# Building a nanobody interface against a DUF4279 domain-containing protein

Our target is a DUF4279 domain-containing protein from Cystobacterineae, numbered straight along its chain: MTHFLNIDLELRGTTGVRELVQALEPSMLVLRVTDTEASLEHREQPQSVEEGLHWLVQVVENLPAEARRHWDACEARTMDVGIQADSQPLATLFPVSRDAMAALLRIGAELLFTVYAPITDRPTRFDGKGA

The binder is a nanobody, numbered the same way, and it starts as: QVQLQESGGGLVQAGGSLRLSCAASGSIFSFLIMGWYRQAPGKEREFVAAITKHSYKVYADSVKGRFTISRDNAKNTVYLQMNSLKPEDTAVYYCAVTDEDDGGKTYWGQGTQVTVSS

Here is the predicted structure of the unmutated complex.
Amino acid sequence: MTHFLNIDLELRGTTGVRELVQALEPSMLVLRVTDTEASLEHREQPQSVEEGLHWLVQVVENLPAEARRHWDACEARTMDVGIQADSQPLATLFPVSRDAMAALLRIGAELLFTVYAPITDRPTRFDGKGA
Amino acid sequence: QVQLQESGGGLVQAGGSLRLSCAASGSIFSFLIMGWYRQAPGKEREFVAAITKHSYKVYADSVKGRFTISRDNAKNTVYLQMNSLKPEDTAVYYCAVTDEDDGGKTYWGQGTQVTVSS
């Protein structure tokens, strides 16, 4: 079945990324961090895109002022929504309300949808196109 | 560009375990899909397991319940924990990754030999 997976918070910046991640860590699972990039998820599993977006915005809005300055200074702040596609159902809806969109704008975040094609479990022949 | 280095292969007795690793190097970035394929002598390469950036895992039926895929995004590394190994698991195991920047192009490692003796 086509379904929502989770939301990855993707950050890119020049300074302050590690400090920002330290401030996020009480609420976030840190997947990757460098001096200039980070990937995180909320420690709780959201049940919908809408819920996940609101949770992440609330984490950011509760940051101490210094950490919020690091957030605001990022070059990119992306909410990467992961979706696993399937042949059924014929359509699946992932609503994002006006309130969620307004919340994203308050913190200067962008929305990205990553939709994974179905990964077949049948053996496949490789004819050299895997590169 | 992207270079892949597999490790962790070797010779093991049936019923034993191995852990394969594949580290990606080159530009620092996130891979959408990382996975493992295998090829036994005289056979076609077959899918083993894959994991997505959002942690969805897929396994071939022949390895479900015995193999576990995981990834460490901090190290750009994918792992395959192989338990309860059988002689039929003997193959060269190849790492494969899909790069976001190249429109989902797949890169392949050189392979690591896994040999399961009875």

Everything here, structures and outcomes alike, is computed: each change is judged by how convincing a model finds the resulting interface, and nothing is measured.

## I28F + I33L + T106I

We open with three replacements: I28F and I33L in CDR1, T106I in CDR3. With them, the binder is predicted to hold the target less firmly, so the starting design stays. Only Ile33 has steady contact beforehand, packing against the target's Tyr116 and Ile119. The model can't place the variant reliably, so its new contacts are unknown. Leucine is equally greasy but differently shaped, which may matter in that spot; the trio doesn't isolate it.

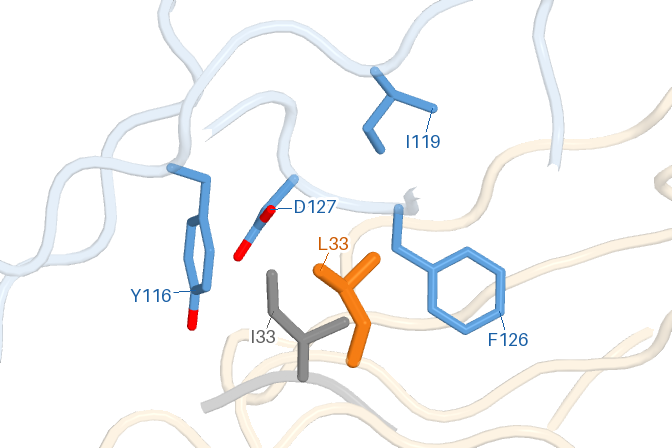
I33L in close-up, with the old side chain gray, the new one orange and the target's residues, including Tyr116 and Ile119, blue. Here and below, any dashes link polar atoms that lie close in one sampled model; the discussion ignores those that don't recur across predictions.

## I28V + A50T + Y56I

Next come I28V in CDR1 with A50T and Y56I in CDR2. The variant's predicted engagement with the target likely fades, and we set it aside. Before the step, Tyr56 packs on the target's His3, Leu5 and Gln84, Ala50 just reaches Ile119, and Ile28 has no steady contact. Again there is no dependable pose afterwards. One possible factor is threonine's polar group arriving beside greasy Ile119, but the three changes can't be separated.

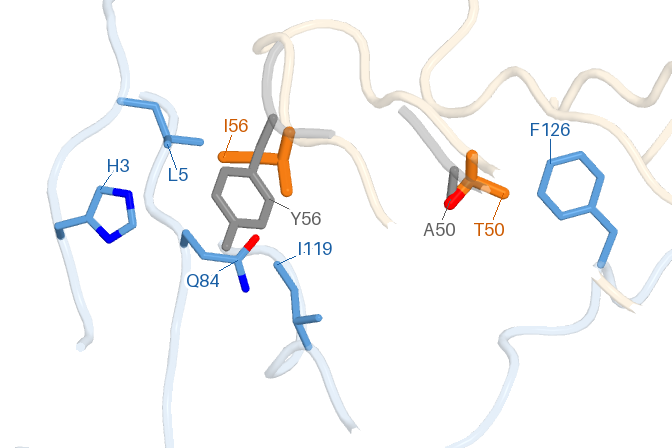
Y56I and A50T in close-up, near the target's His3, Leu5, Gln84 and Ile119.

## K53I + H54N + Y56E

Now three neighbors in CDR2: K53I, H54N and Y56E. In silico, this combination should lower affinity for the target, and the starting design remains our reference. Lys53 begins with salt bridges to the target's Asp8, Glu10 and Asp80. His54 nestles among Leu5, Asp8, Gly82 and Tyr116, with hydrogen bonds to Tyr116 and to the backbone of Asp80 and Gly82. The variant's pose is too uncertain to read. A likely contributor is the lost positive charge at 53, facing three acids.

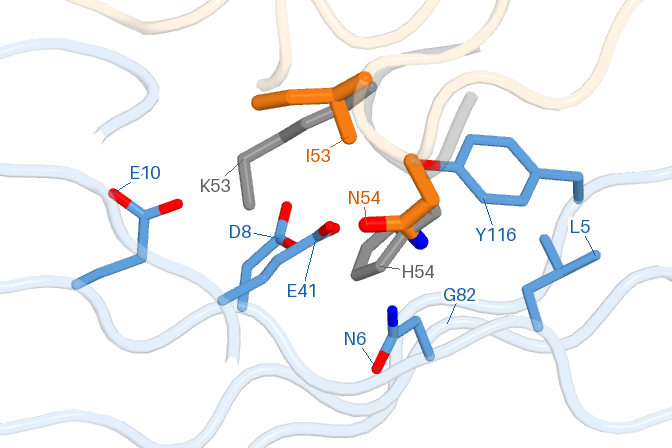
H54N and K53I laid onto the earlier design's pose, near the target's Asp8, Glu10, Gly82 and Tyr116.

## T52N

A single replacement in CDR2: T52N. Against the target, it is predicted to perform far better than the best design so far, and we carry it forward. Thr52 packs on the target's Tyr116. Asn52 keeps that contact and adds a hydrogen bond to Gln84, while neighboring His54 lets go of Asp8. The inference is simple: asparagine's longer, polar side chain can reach a partner that threonine doesn't.

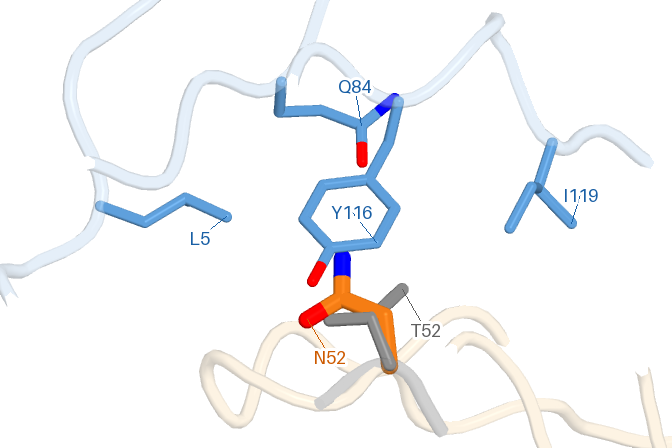
T52N in close-up, with the target's Gln84 and Tyr116.

## S30N + I33L + K53M

With Asn52 in place, we try S30N and I33L in CDR1 plus K53M in CDR2. For this trio, the model expects binding to fall sharply, so nothing is kept. Ser30 has no steady contact to lose. Ile33 packs on the target's Tyr116, and Lys53 bridges to Asp8, Glu10 and Asp80. No trustworthy pose shows what replaces them. Methionine is long but uncharged, so losing the charge pairing is a plausible part of the cost.

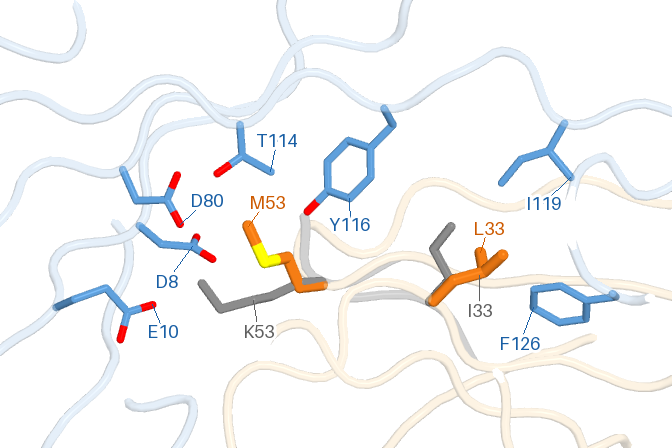
K53M and I33L laid onto the earlier design's pose, near the target's Asp8, Glu10, Asp80 and Tyr116.

## I28L + Y56R + Y59F

This step joins I28L in CDR1 to Y56R and Y59F in CDR2. With these, the binder is predicted to hold the target less firmly, and the best design so far stands. Positions 28 and 59 have no steady contact before or after. Tyr56 packs on the target's His3, Leu5 and Gln84; Arg56 keeps only Leu5. Asn52 also loses its hydrogen bond to Gln84. Thinner contact around Gln84 may explain the drop, though the replacements came together.

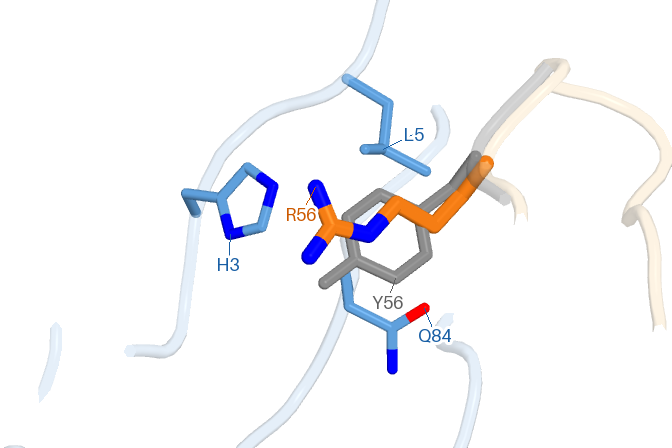
Y56R in close-up, with the target's His3, Leu5 and Gln84.

## N52S

Back to position 52, alone: N52S. The variant's predicted engagement with the target likely fades, so asparagine stays. Ser52 still packs on the target's Tyr116, but the hydrogen bond to Gln84 is gone. The pose shifts, and His54 regains Asp8 without rescuing the result. Serine is polar too, but shorter, which probably leaves Gln84 out of reach.

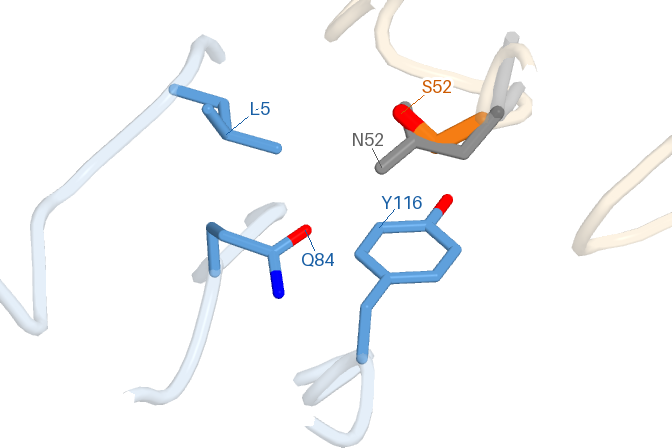
N52S in close-up, with the target's Gln84 and Tyr116.

## I28S + L32I + Y56W

Here we combine I28S and L32I in CDR1 with Y56W in CDR2. In silico, the set should lower affinity for the target by a wide margin, and it is dropped. Beforehand, Leu32 lightly touches the target's Thr114 and Tyr116, Tyr56 packs on His3, Leu5 and Gln84, and Ile28 has no steady contact. The variant yields no pose worth interpreting, so the contacts don't tell us which replacement hurts, or why.

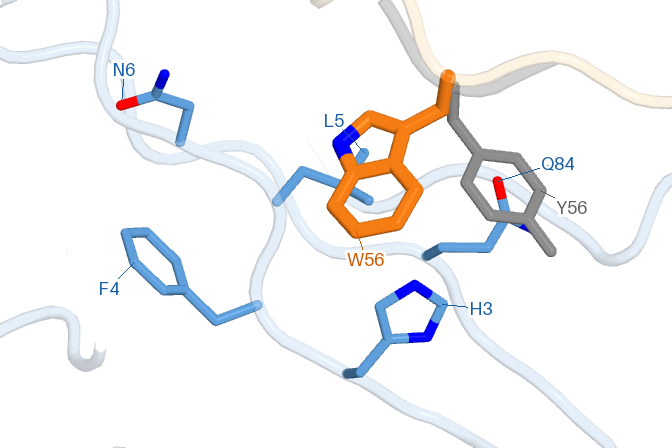
Y56W laid onto the earlier design's pose, near the target's His3, Leu5 and Gln84.

## L32S + N52D + Y59F

Next, L32S in CDR1 with N52D and Y59F in CDR2. Against the target, this variant is predicted to perform far worse than the best design so far, which we keep. Asn52 starts with its Gln84 hydrogen bond and Tyr116 packing, Leu32 with a light touch on Thr114 and Tyr116, and Tyr59 with nothing steady. The new pose is unreliable. Aspartate puts a negative charge next door to Lys53's acidic partners, a likely but unisolated penalty.

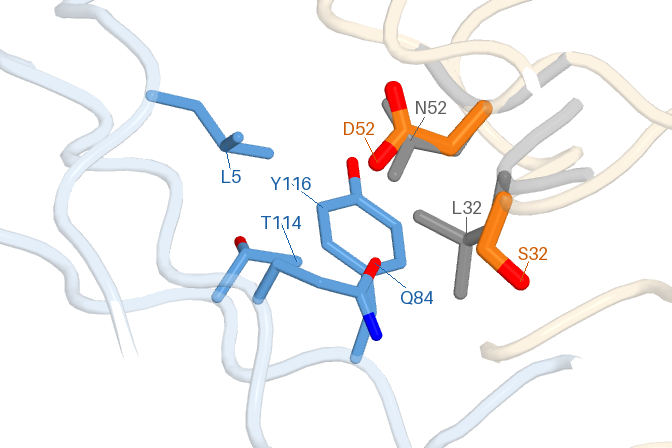
N52D and L32S laid onto the earlier design's pose, near the target's Gln84, Thr114 and Tyr116.

## Y56G + V58E

Two replacements along CDR2: Y56G and V58E. For this pair, the model expects binding to rise, and both are carried forward. Gly56 gives up nearly all of Tyr56's packing, keeping a faint touch on the target's Leu5. Val58 had packed on Ile119; Glu58 instead hydrogen-bonds to Gln84 and forms a salt bridge with Arg122. The pose shifts, costing Asn52 its Gln84 bond and Lys53 its bridge to Asp8. Glu58's pairing with a positive residue plausibly helps, but we can't divide the credit.

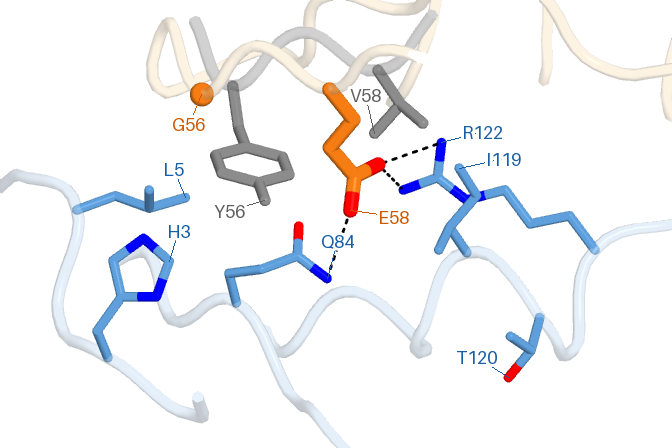
V58E and Y56G in close-up, with the target's Leu5, Gln84, Ile119 and Arg122.

## F31I

A lone CDR1 replacement: F31I. With it, the binder is predicted to hold the target about as firmly as before, so it isn't adopted. Neither Phe31 nor Ile31 makes steady contact with the target. Lys53 does recover its salt bridge to Asp8, yet the overall prediction barely moves. A side chain without a partner probably has little to say here.

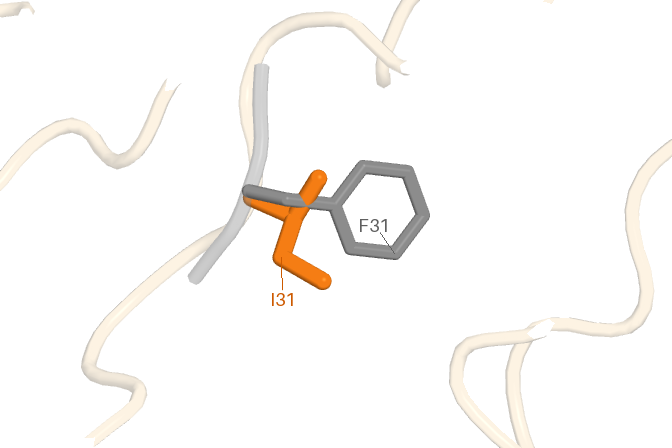
F31I in close-up, with no target residue near enough to be drawn.

## F31I + T98V

We repeat F31I and add T98V in CDR3. The pair's predicted engagement with the target likely remains steady, and the best design so far is unchanged. Neither new side chain has steady contact, but the pose shifts. Lys53 regains Asp8 and Tyr94 packs on the target's Phe126, while Tyr37 loses a hydrogen bond to Pro123's backbone and Glu58 loses Gln84. These gains and losses may roughly cancel.

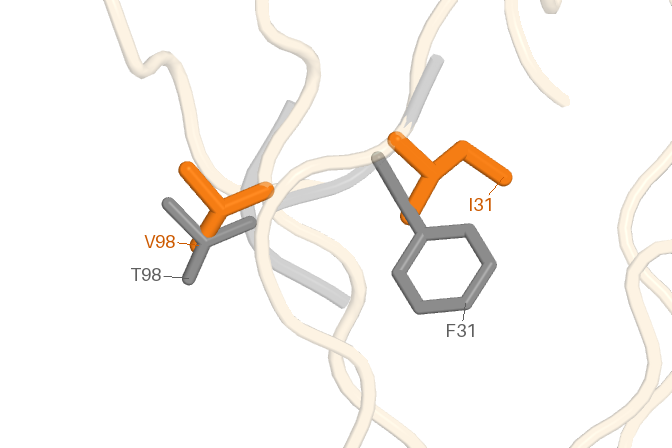
T98V and F31I in close-up, with no target residue near enough to be drawn.

## F31I + T98V + E100R

The same pair returns with E100R, also in CDR3. In silico, the trio should raise affinity for the target, and all three are carried forward. Since the pair without E100R came out level, E100R appears to make the difference. Arg100 itself has no steady contact, though. In the new pose Val98 packs on the target's Phe126, and Lys53 bridges to Asp8 again. Reversing the charge at 100 may act indirectly; the contacts don't settle it.

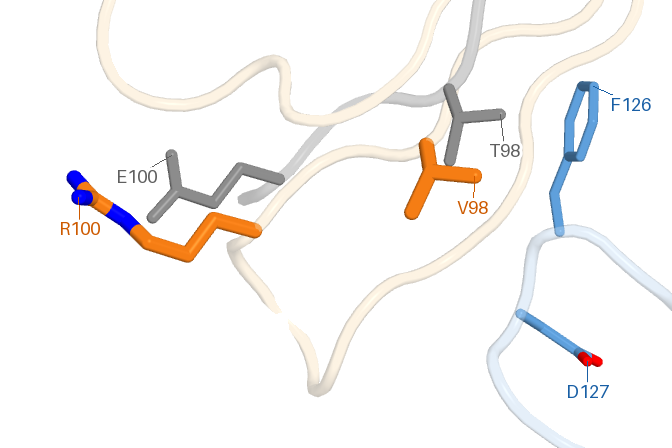
T98V and E100R in close-up, with the target's Phe126 and Asp127.

## I28T + S55G + G104F

Now one replacement in each CDR: I28T, S55G and G104F. Against the target, this variant is predicted to perform better than the best design so far, and it takes over that role. Thr28 brushes the target's Arg32, Phe104 grazes Asp127, and Gly55 touches nothing steadily. Elsewhere, Leu32 packs on Tyr116, and Tyr37 gains Thr124 and a hydrogen bond to Arg122's backbone. His54 loses Val81. The extra contacts around Tyr37 may help, but no single replacement earns the credit.

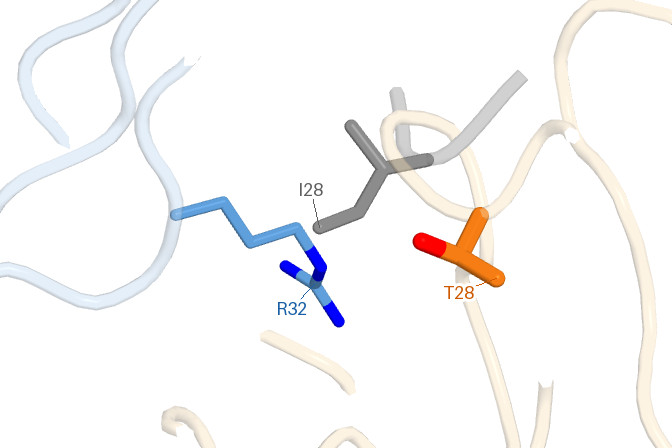
I28T in close-up, with the target's Arg32.

## I31F + N52L + V98L

This step takes I31F in CDR1, N52L in CDR2 and V98L in CDR3. For the trio, the model expects binding to fall steeply, so we leave it behind. Ile31's backbone hydrogen bond to the target's Arg32 disappears, and Leu98 loses Phe126. Leu52 still packs on Tyr116. Arg100 gains a salt bridge with Asp80, but Leu32 and Ile33 lose packing on Tyr116 and Phe126. The lost greasy contacts likely outweigh that new bridge.

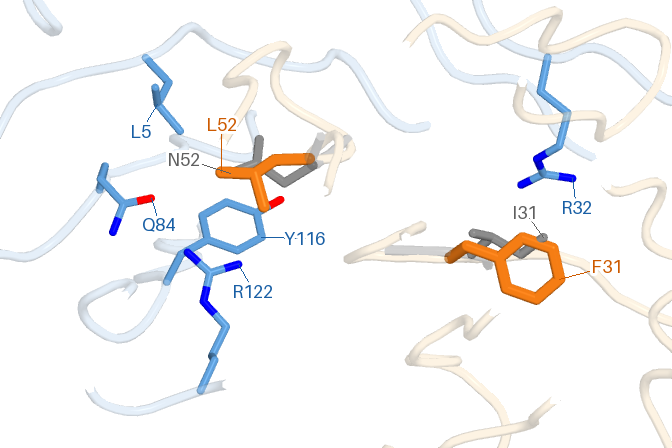
N52L and I31F in close-up, with the target's Arg32, Gln84 and Tyr116.

## F29D + G35S

Two more in CDR1: F29D and G35S. With them, the binder is predicted to hold the target less firmly, and the best design so far keeps its place. Phe29 packs on the target's Arg32, Glu37, Ala38 and Ser39. Asp29 instead sits near Glu37, like charge against like. Gly35's slight touch on Phe126 vanishes, and Tyr37 loses Thr124 and Arg122's backbone. Repulsion at Glu37 is a reasonable suspect, though G35S came along too.

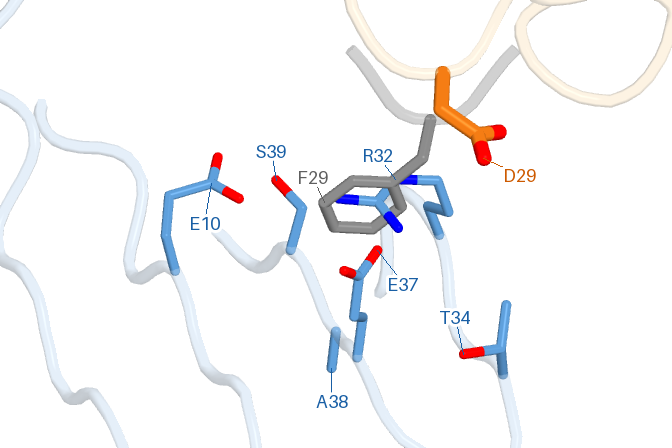
F29D in close-up, with the target's Arg32, Glu37, Ala38 and Ser39.

## The design we end with

The overall best is the variant that brought in I28T + S55G + G104F on top of the earlier gains. It is predicted to bind far better than the start, through a confidently modeled interface: QVQLQESGGGLVQAGGSLRLSCAASGSTFSILIMGWYRQAPGKEREFVAAINKHGGKEYADSVKGRFTISRDNAKNTVYLQMNSLKPEDTAVYYCAVVDRDDGFKTYWGQGTQVTVSS

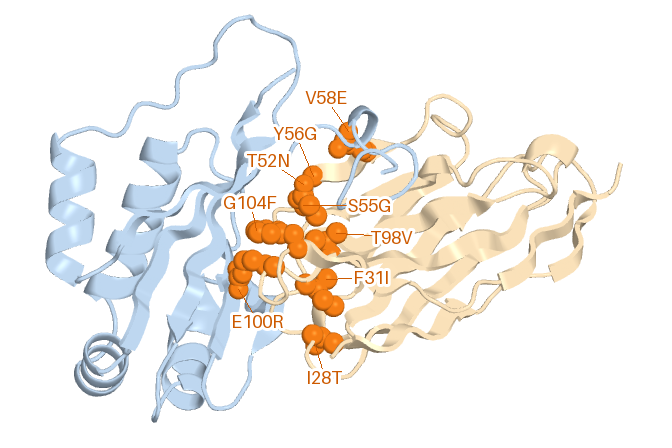
The whole final complex, with the target pale blue, the binder pale orange and the side chains that differ from the start shown as orange spheres.

## What this target wants from a binder

The predictions favor a positive side chain at binder position 53, facing the target's Asp8, Glu10 and Asp80. Both uncharged substitutes there sit in losing groups. Beside it, His54 offers packing and hydrogen bonds around Asp80, Gly82 and Tyr116; its one substitute, asparagine, also lost in company.

Position 52 gives the clearest lesson: asparagine beats threonine and serine in single swaps. Aspartate and leucine fared badly too, but alongside other changes. The Gln84 bond can't be the whole story, because the final pose lacks it.

Greasy side chains suit 29, 32, 33 and 98, near Ala38, Tyr116 and Phe126. Tyr37 and Phe47 serve the target's 122–126 stretch and Ile119, though neither was varied. At 56, glycine works alongside Glu58, while bulkier or charged substitutes appear only in losing groups. Glu58 first pairs with Arg122, then in the final pose bonds to Ile119's backbone instead. Arg100 is favored over glutamate, for reasons the contacts leave open.

What to avoid, on these predictions, is negative charge near Glu37 or the Asp8, Glu10 and Asp80 cluster, and losing Lys53's charge. Untangling the grouped changes would take single replacements, and whether any of these designs truly binds remains unknown.